Recognition of glutaredoxin-2 by a designed minibinder

A cysteine set among two tyrosines and a proline marks the site studied here. It belongs to the active-site motif of the target, mitochondrial glutaredoxin-2. The binder was a 94-residue miniprotein. Every structure and every effect on binding came from a structure prediction model and its rating of the interface, not from measurement.

Target sequence: MADQVKQMVQDKIKANKVMVFSKSYCPYCKKAKNVLAKYSIDKSSFEVMELDLMADQAEANLIQEVMKGLTGASSVPRVFVNGKFIGGGDDTEKLDKSGELKKLLVGAGAIHEEL

Starting binder sequence: GEVEVFVFAAQGGDSYEFPEDFTADFLEALRRKGFTAEMLENNLERLQEIAEEAAREFPDRIRRFYREEGLTDPTLVVVIRHNGRIYDFEVNFQ

The predicted pose of the binder on its target:
């Protein structure tokens, strides 16, 4: 069970150019999603998992434990671009304001913009 | 229709959710202090006051959670979800 959940989390992070672990009631998760929504990211490579809305809450708790091991905290949001953890809500907003998030998304092939 | 309550510590744009047993005790305290769902529509100032009073019943449990999560200067946040609508507010427990 735990090993299977860890593999699934790692597979989702690897398979999606942008992967967000979120809780639907969390204002900081909403902020991160709004920041990302400004970019026309292809839905086929962008996934949001709302942990509080999963049918299996035991699995959701295991996912948070996996995220603690991968990122140093079980908090939300946890945002990954191109398979790499870029931070939580403030980190994502700061990267957006500095223009670095755009560079990360272009480098991942998540968006295609003129240089 | 039901009222759902979530309590978390906010730091660095992240939410660290309190354990379910704490949230249950907090909700019980909130109701003892007069919380009703009607307050969400027409008395948010009073709701803020009773949420802070409820949190003040648990100062050591809140501080222990902060320590266990390694949080240095978090904000305590209460979220209430009712009929698909979300109400969130920062509470001062000291």
């Amino acid at each position: 069970m735990a090993d299977q959940v860890k593999q699934m989390v790692q597979d989702k992070i690897k398979a999606n150019k942008v992967m967000v672990f979120s809780k639907s009631y969390c204002p900081y998760c909403k902020k991160a999603k709004n920041v990302l929504a400004k970019y026309s990211i292809d839905k086929s490579s962008f996934e949001v998992m709302e942990l509080d809305l999963m049918a299996d809450q035991a699995e959701a708790n295991l996912i948070q434990e996996v995220m603690k091991g991968l990122t140093g905290a079980s908090s939300v949001p946890r945002v990954f671009v191109n398979g790499k953890f870029i931070g939580g809500g403030d980190d994502t907003e700061k990267l957006d304001k500095s223009g670095e998030l755009k560079k990360l998304l272009v480098g991942a092939g998540a968006i295609h913009e003129e240089l | 229709g039901e009222v759902e309550v979530f309590v978390f510590a906010a730091q660095g744009g992240d939410s660290y959710e309190f354990p379910e047993d704490f949230t249950a005790d907090f909700l019980e305290a909130l109701r003892r202090k007069g919380f009703t769902a009607e307050m969400l529509e027409n008395n948010l100032e009073r709701l803020q006051e009773i949420a802070e009073e409820a949190a003040r019943e648990f100062p050591d449990r809140i501080r222990r959670f902060y320590r266990e999560e390694g949080l240095t200067d978090p904000t305590l946040v209460v979220v209430i979800r009712h009929n698909g609508r979300i109400y969130d507010f920062e509470v001062n427990f000291q």

In the starting model, the binder's second strand formed a backbone hydrogen bond with target Val76, flanked by salt bridges to target Lys23 and Arg78. Side chains from the other strands rested against target Tyr25, Pro27 and Tyr28. Each variant was made from the best design so far and compared with it. Below, target residues are labelled as such, and all others belong to the binder.

1. The first variant was F6W/G13L/Y16N/I86T. Phe6 and Ile86 had rested on target Tyr25 and Tyr16 on target Ser75, while the loop backbone at Gly13 hydrogen-bonded to target Gly89 and Asp90. The combination was predicted to weaken binding greatly. Leu13 traded those bonds for packing, Asn16 only grazed target Ser75, and Phe8 left target Pro27 and Tyr28. A new hydrogen bond from Thr86 to target Lys30 apparently could not compensate.

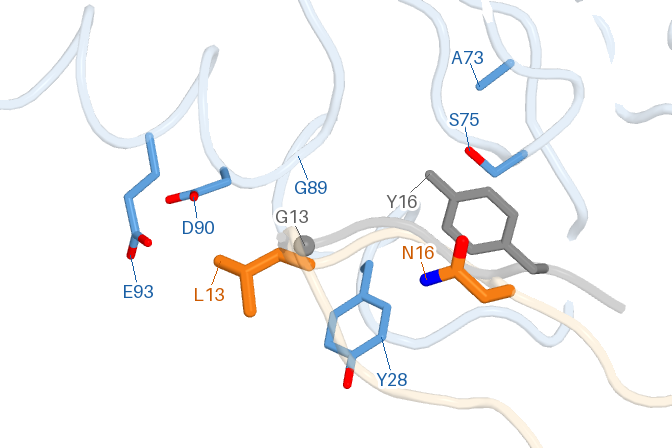
G13L and Y16N near target Tyr28, Ser75, Gly89 and Asp90, with old side chains gray, new ones orange and target residues blue. Here and below, any dashes link polar atoms that lie close in one sampled model; the text follows the consensus of the predictions, so the two can differ.

2. S15A removed a hydroxyl from the second-strand residue whose backbone bonded to target Val76. This variant was a better predicted binder and became the best design so far. Ala15 kept the backbone bond, and Glu17 gained packing against target Lys23. A methyl group probably suited this spot, near target Cys26 and Tyr28, better than a hydroxyl in need of a polar partner.

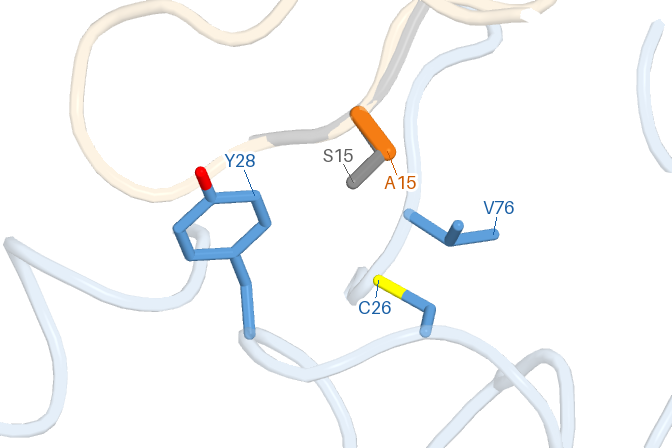
S15A beside target Cys26, Tyr28 and Val76.

3. D14L replaced the neighbouring aspartate, which had formed a salt bridge with target Arg78 and hydrogen bonds with target Ser75 and the backbone of target Gly89. The mutation was predicted to impair binding severely. Leu14 made only glancing contacts. Although similar to aspartate in shape, leucine has no charge or side-chain acceptor, which likely explained the loss.

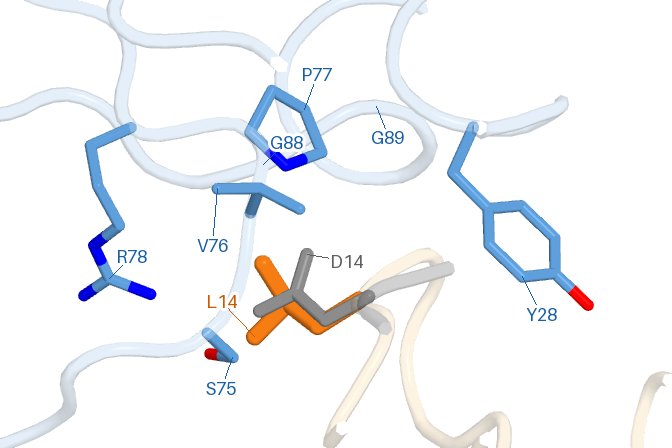
D14L among target Ser75, Arg78 and Gly89.

4. A10F/G13W/R81I altered Ala10, which lay against target Tyr28, the loop residue Gly13, and Arg81, which bonded to target Ser24 and paired with target Asp52. The variant was far inferior by the score. The model could not place it reliably, so crowding by the two new rings and loss of the arginine's bonds remained only possible explanations.

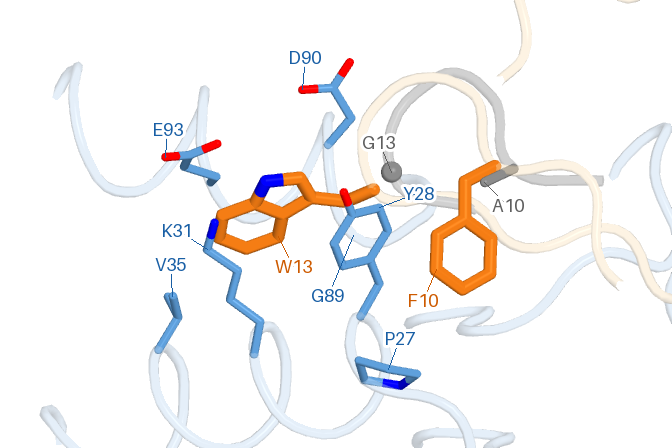
G13W and A10F near target Pro27, Tyr28, Gly89 and Asp90.

5. E38A/Y66R/E69Q changed three helical positions. Glu38 and Tyr66 had no lasting contact with the target, and Glu69 merely brushed target Lys68 and Ser74. Together the mutations were predicted to improve binding, and all were carried forward. Gln69 stayed peripheral, but Phe8 shifted from target Tyr28 to target Cys26, Ala15 met target Tyr28, and Tyr16 reached target Ala73. Asp14 lost its hydrogen bonds but kept its salt bridge. The benefit was presumably indirect and could not be assigned to one mutation.

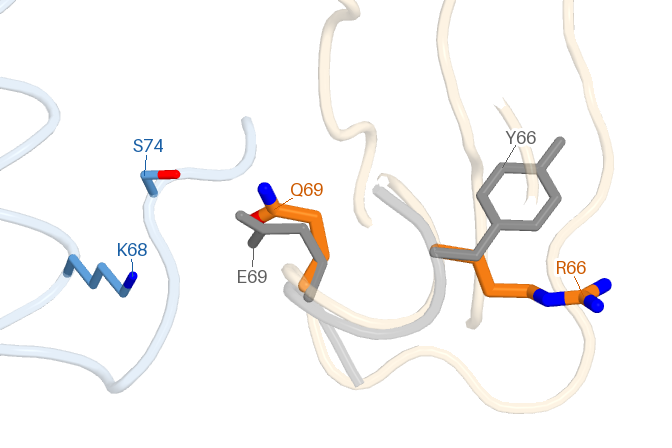
E69Q and Y66R with target Lys68 and Ser74.

6. In A15D/V77I/D88T, the mutations fell on three strands: Ala15 and Val77 had touched target Tyr28, and Asp88 had touched target Pro27. The result was a much poorer predicted binder. Asp15 kept the bond to target Val76 and added one to the backbone of target Tyr28, but Ala10 lost that tyrosine. Ile77 moved onto target Pro27, which Thr88 scarcely reached. Burying a carboxylate at position 15 may have cost more than its new bond repaid.

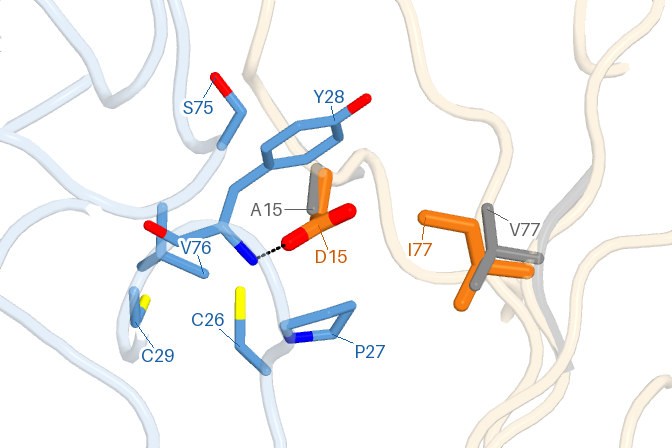
A15D and V77I beside target Cys26, Pro27, Tyr28 and Val76.

7. V79F enlarged a third-strand residue that had been in light contact with target Tyr25 and Pro27. Binding was predicted to weaken sharply. Phe79 did settle against both, but Phe8 lost target Cys26, Val77 lost target Tyr28, and Asp88 lost target Pro27. The ring seemed to act as a wedge, gaining contact at its neighbours' expense.

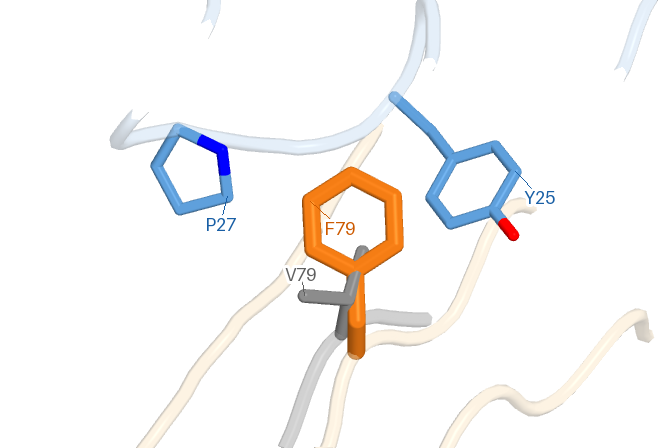
V79F next to target Tyr25 and Pro27.

8. F6Q/Y16L/V77F/I86K replaced four packing residues: Phe6 and Ile86 on target Tyr25, Tyr16 on target Ala73 and Ser75, and Val77 on target Tyr28. By the score this variant was greatly inferior, and no dependable binding geometry emerged. Exchanging two nonpolar partners of target Tyr25 for polar ones was a plausible cause, though not separable from the other changes.

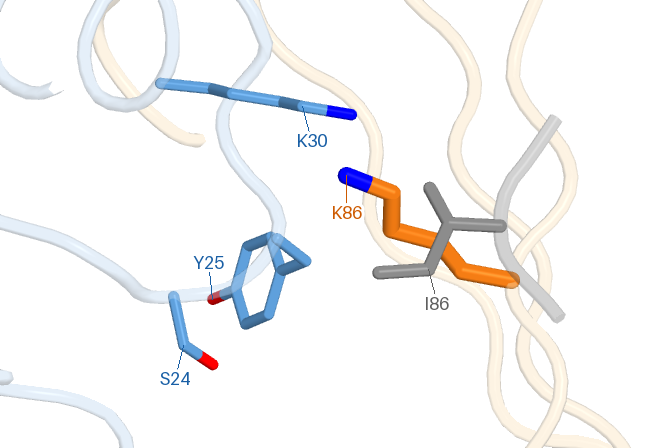
I86K near target Ser24, Tyr25 and Lys30.

9. A15R put a long, positive side chain where alanine had lain against target Tyr28 and bonded through its backbone to target Val76. This single mutation was predicted to impair binding heavily, and the binder's position became uncertain. With the two backbones so close, there was probably too little room for arginine.

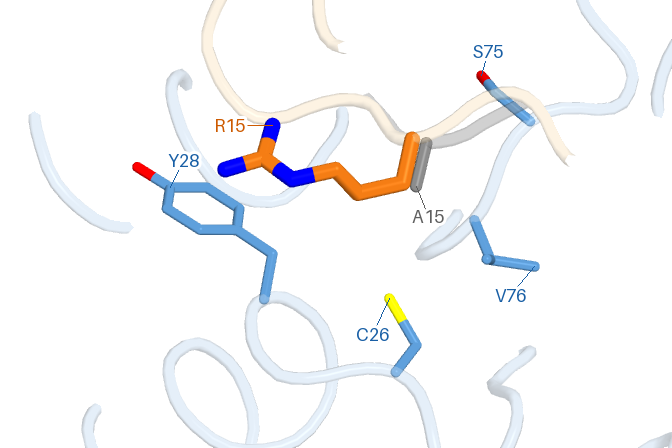
A15R with target Cys26, Tyr28, Ser75 and Val76.

10. G13R/D14W/E17V/Q69S came next. Gly13 had bonded to target Gly89 and Asp90, Asp14 to target Arg78, and Glu17 to target Lys23 and Tyr25, while Gln69 skimmed target Ser74. The variant was a far poorer predicted binder and could not be confidently docked. Removing both acidic residues from a strand facing two positive target side chains likely contributed.

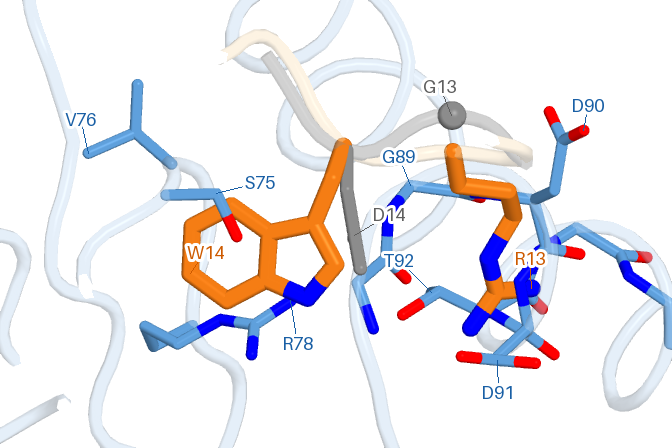
G13R and D14W, overlaid on the earlier design's pose, near target Arg78, Gly89 and Asp90.

11. V5P/E28A/N43D/F65H changed one residue in the first strand, two in helices and one in a loop, none in steady contact with the target. The set was predicted to strengthen binding and gave the new best design so far. The replacements made no lasting contact either, although Asp14 regained its hydrogen bond to the backbone of target Gly89. Beyond that, the contacts did not explain the gain.

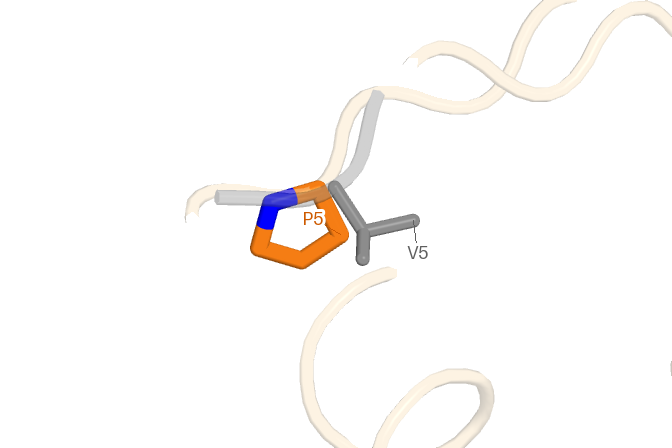
V5P, with no target residue near enough to be drawn.

12. D14S/A15K/E90V replaced Asp14, the partner of target Arg78 and Gly89, together with Ala15, which lay on target Tyr28, and Glu90, which grazed it. Binding was predicted to be much weaker, and the model found no trustworthy arrangement. Loss of the carboxylate at 14 and a long side chain at 15 were both likely causes, given the earlier single mutations there.

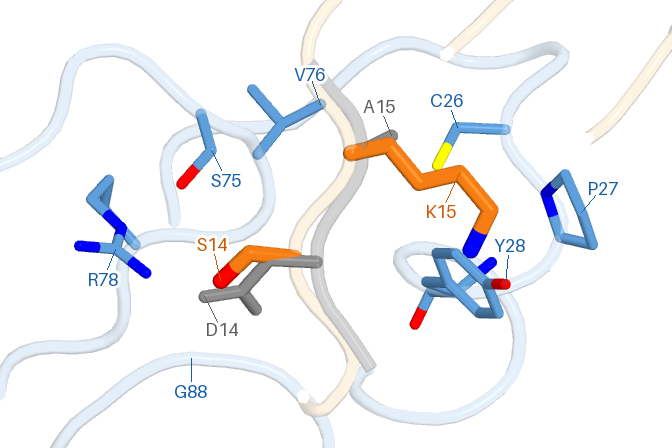
A15K and D14S, overlaid on the earlier design's pose, near target Cys26, Tyr28, Val76 and Arg78.

13. F6H/D14E/A15F/P59A altered the same second-strand pair, along with Phe6 on target Tyr25 and the non-contacting helical residue Pro59. The variant proved far inferior by the score, with its placement unresolved. Glu14 preserved the negative charge, so its extra length, the bulk of Phe15 or the other mutations may have been responsible.

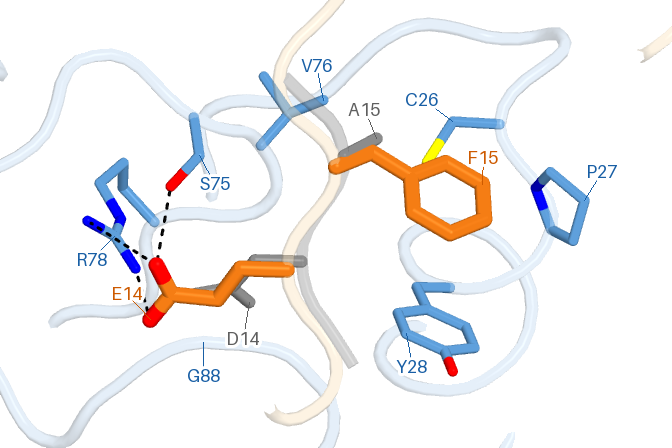
D14E and A15F beside target Cys26, Tyr28, Val76 and Arg78.

14. F6H/D14L/D88N changed residues that had engaged target Tyr25, Arg78 and Pro27, respectively. It was predicted to impair binding greatly. His6 and Asn88 maintained their predecessors' packing, whereas Leu14 again sat loosely, without a salt bridge or hydrogen bond. Since D14L alone had carried a large penalty, it was probably sufficient to explain this one.

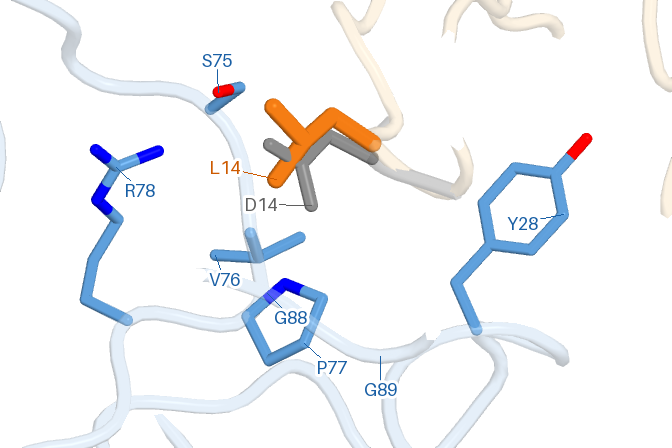
D14L near target Ser75, Pro77, Arg78 and Gly89.

15. F6P exchanged the first-strand ring that lay against target Tyr25 for proline. A much poorer predicted binder resulted, with no well-defined docking position. The mutation removed both an aromatic surface and a backbone NH, so it may have disturbed the packing, the strand or both. Proline had been accommodated next door at position 5, which suggested a problem specific to this position.

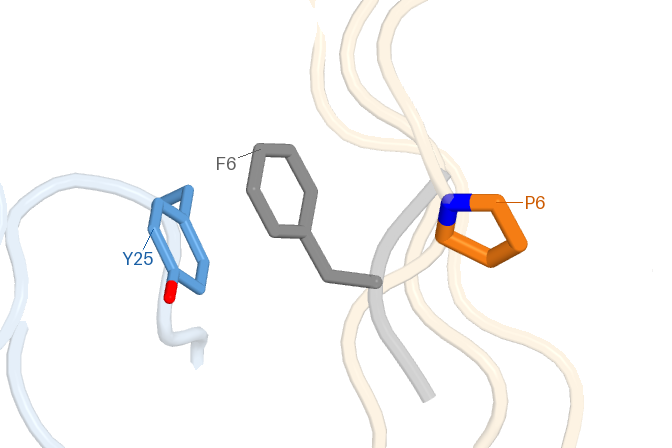
F6P, overlaid on the earlier design's pose, beside target Tyr25.

16. F6Y/G12D/Y16F/A38E altered the rings on target Tyr25 and on target Ala73 and Ser75, replaced a loop glycine backbone-bonded to target Asp90, and restored the non-contacting Glu38. The variant was inferior by the score. Both rings kept their partners and the backbone bond survived, but Asp12 brought a negative charge close to target Asp90. Repulsion was the most apparent explanation, although G12D was not tested alone.

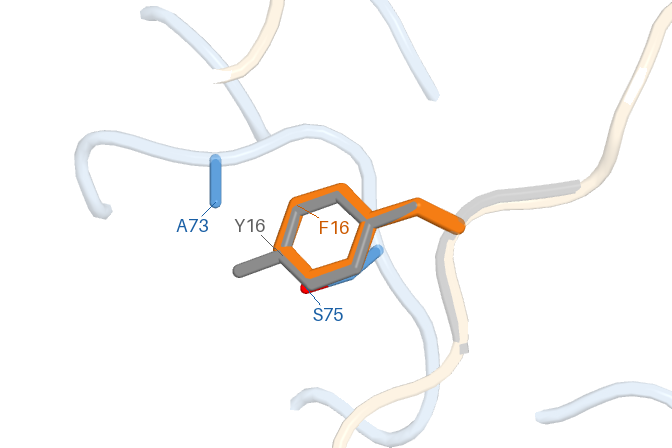
Y16F with target Ala73 and Ser75.

17. E17K reversed the charge of the second-strand glutamate, which had formed a salt bridge with target Lys23 while lying against and hydrogen-bonding to target Tyr25. The reversal was predicted to weaken binding greatly. Lys17 hardly engaged either residue, Phe8 lost target Cys26, and Ala15 lost target Tyr28. An attraction had probably become a repulsion.

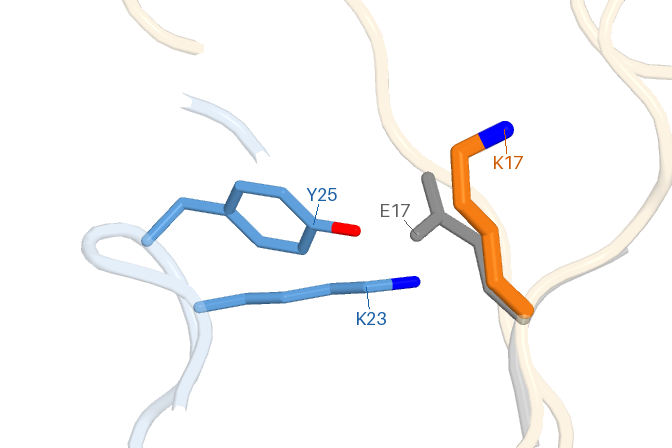
E17K beside target Lys23 and Tyr25.

18. E17A cut the same partner of target Lys23 and Tyr25 back to a methyl group. This was a poorer predicted binder, though by less than E17K. Ala17 retained only faint contact with the pair, and packing around target Cys26 and Tyr28 rearranged. Together the two variants suggested one cost for losing the glutamate's interactions and a further one for introducing a positive charge.

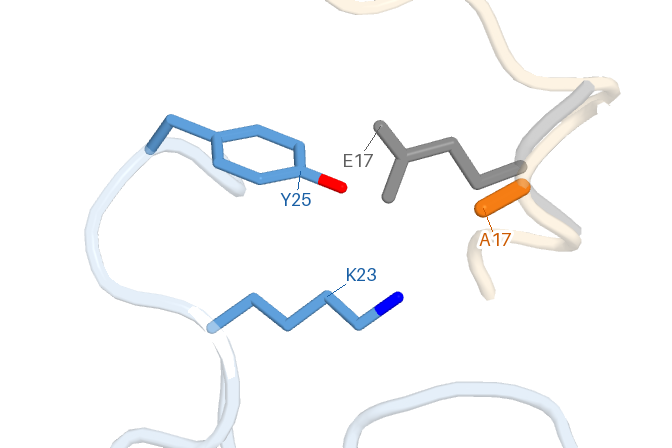
E17A beside target Lys23 and Tyr25.

19. A10F/G13E/D14S/I86W replaced residues that had contacted target Tyr28, Asp90, Arg78 and Tyr25, respectively. These mutations were predicted to impair binding severely, and the modelled complex was too uncertain for contacts to be read. Added bulk at both tyrosines, an acid near target Asp90 and removal of the Asp14 carboxylate could each have contributed.

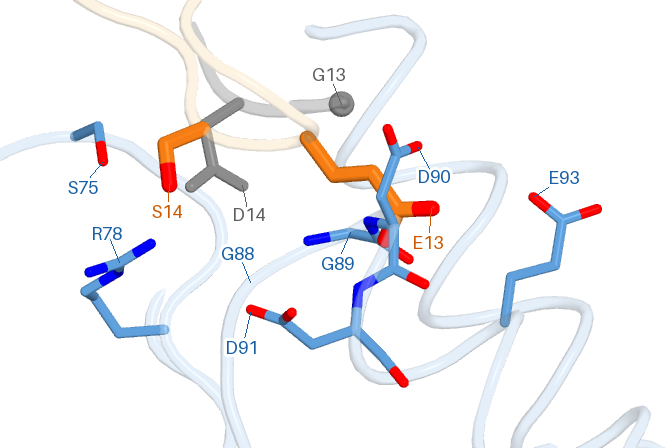
G13E and D14S, overlaid on the earlier design's pose, near target Arg78, Gly89 and Asp90.

The best design overall was variant 11, which had accumulated S15A, E38A/Y66R/E69Q and V5P/E28A/N43D/F65H. It was a far better predicted binder than the starting design, and its interface was modelled with confidence.

Final binder sequence: GEVEPFVFAAQGGDAYEFPEDFTADFLAALRRKGFTAAMLENDLERLQEIAEEAAREFPDRIRRHRREQGLTDPTLVVVIRHNGRIYDFEVNFQ

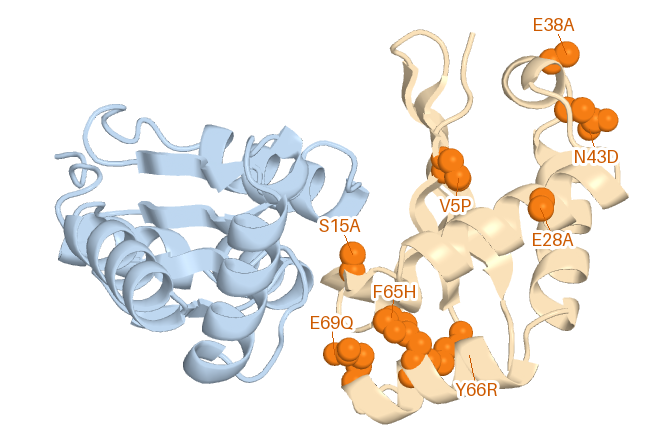
The final complex, with the target pale blue, the binder pale orange and side chains that differ from the start as orange spheres.

For this target, the predictions favored a strand bonded to the backbone of target Val76, carrying a small residue between two acids. Alanine was the best residue tried at position 15. Asp14 paired with target Arg78, and Glu17 with target Lys23 and Tyr25, and single mutations supported all three choices. Tyr16 covered target Ala73 and Ser75, while Gly12 and Gly13 offered their backbones to target Asp90.

Around that strand, the predictions favored closely fitted, mostly nonpolar packing: Phe6, Phe8 and Ile86 on target Tyr25, Phe8 also on target Cys26, the compact Ala10 and Val77 on target Tyr28, and Asp88 on target Pro27. They disfavored leucine at 14, arginine at 15, loss or reversal of the charge at 17, proline at 6 and phenylalanine at 79. Combined mutations argued less directly against other large or charged residues at 15, bulk at 10 and 13, and an acid beside target Asp90. The improvements came from trimming one interface side chain and from grouped changes outside the main contacts, with the central salt bridges and aromatic residues left in place.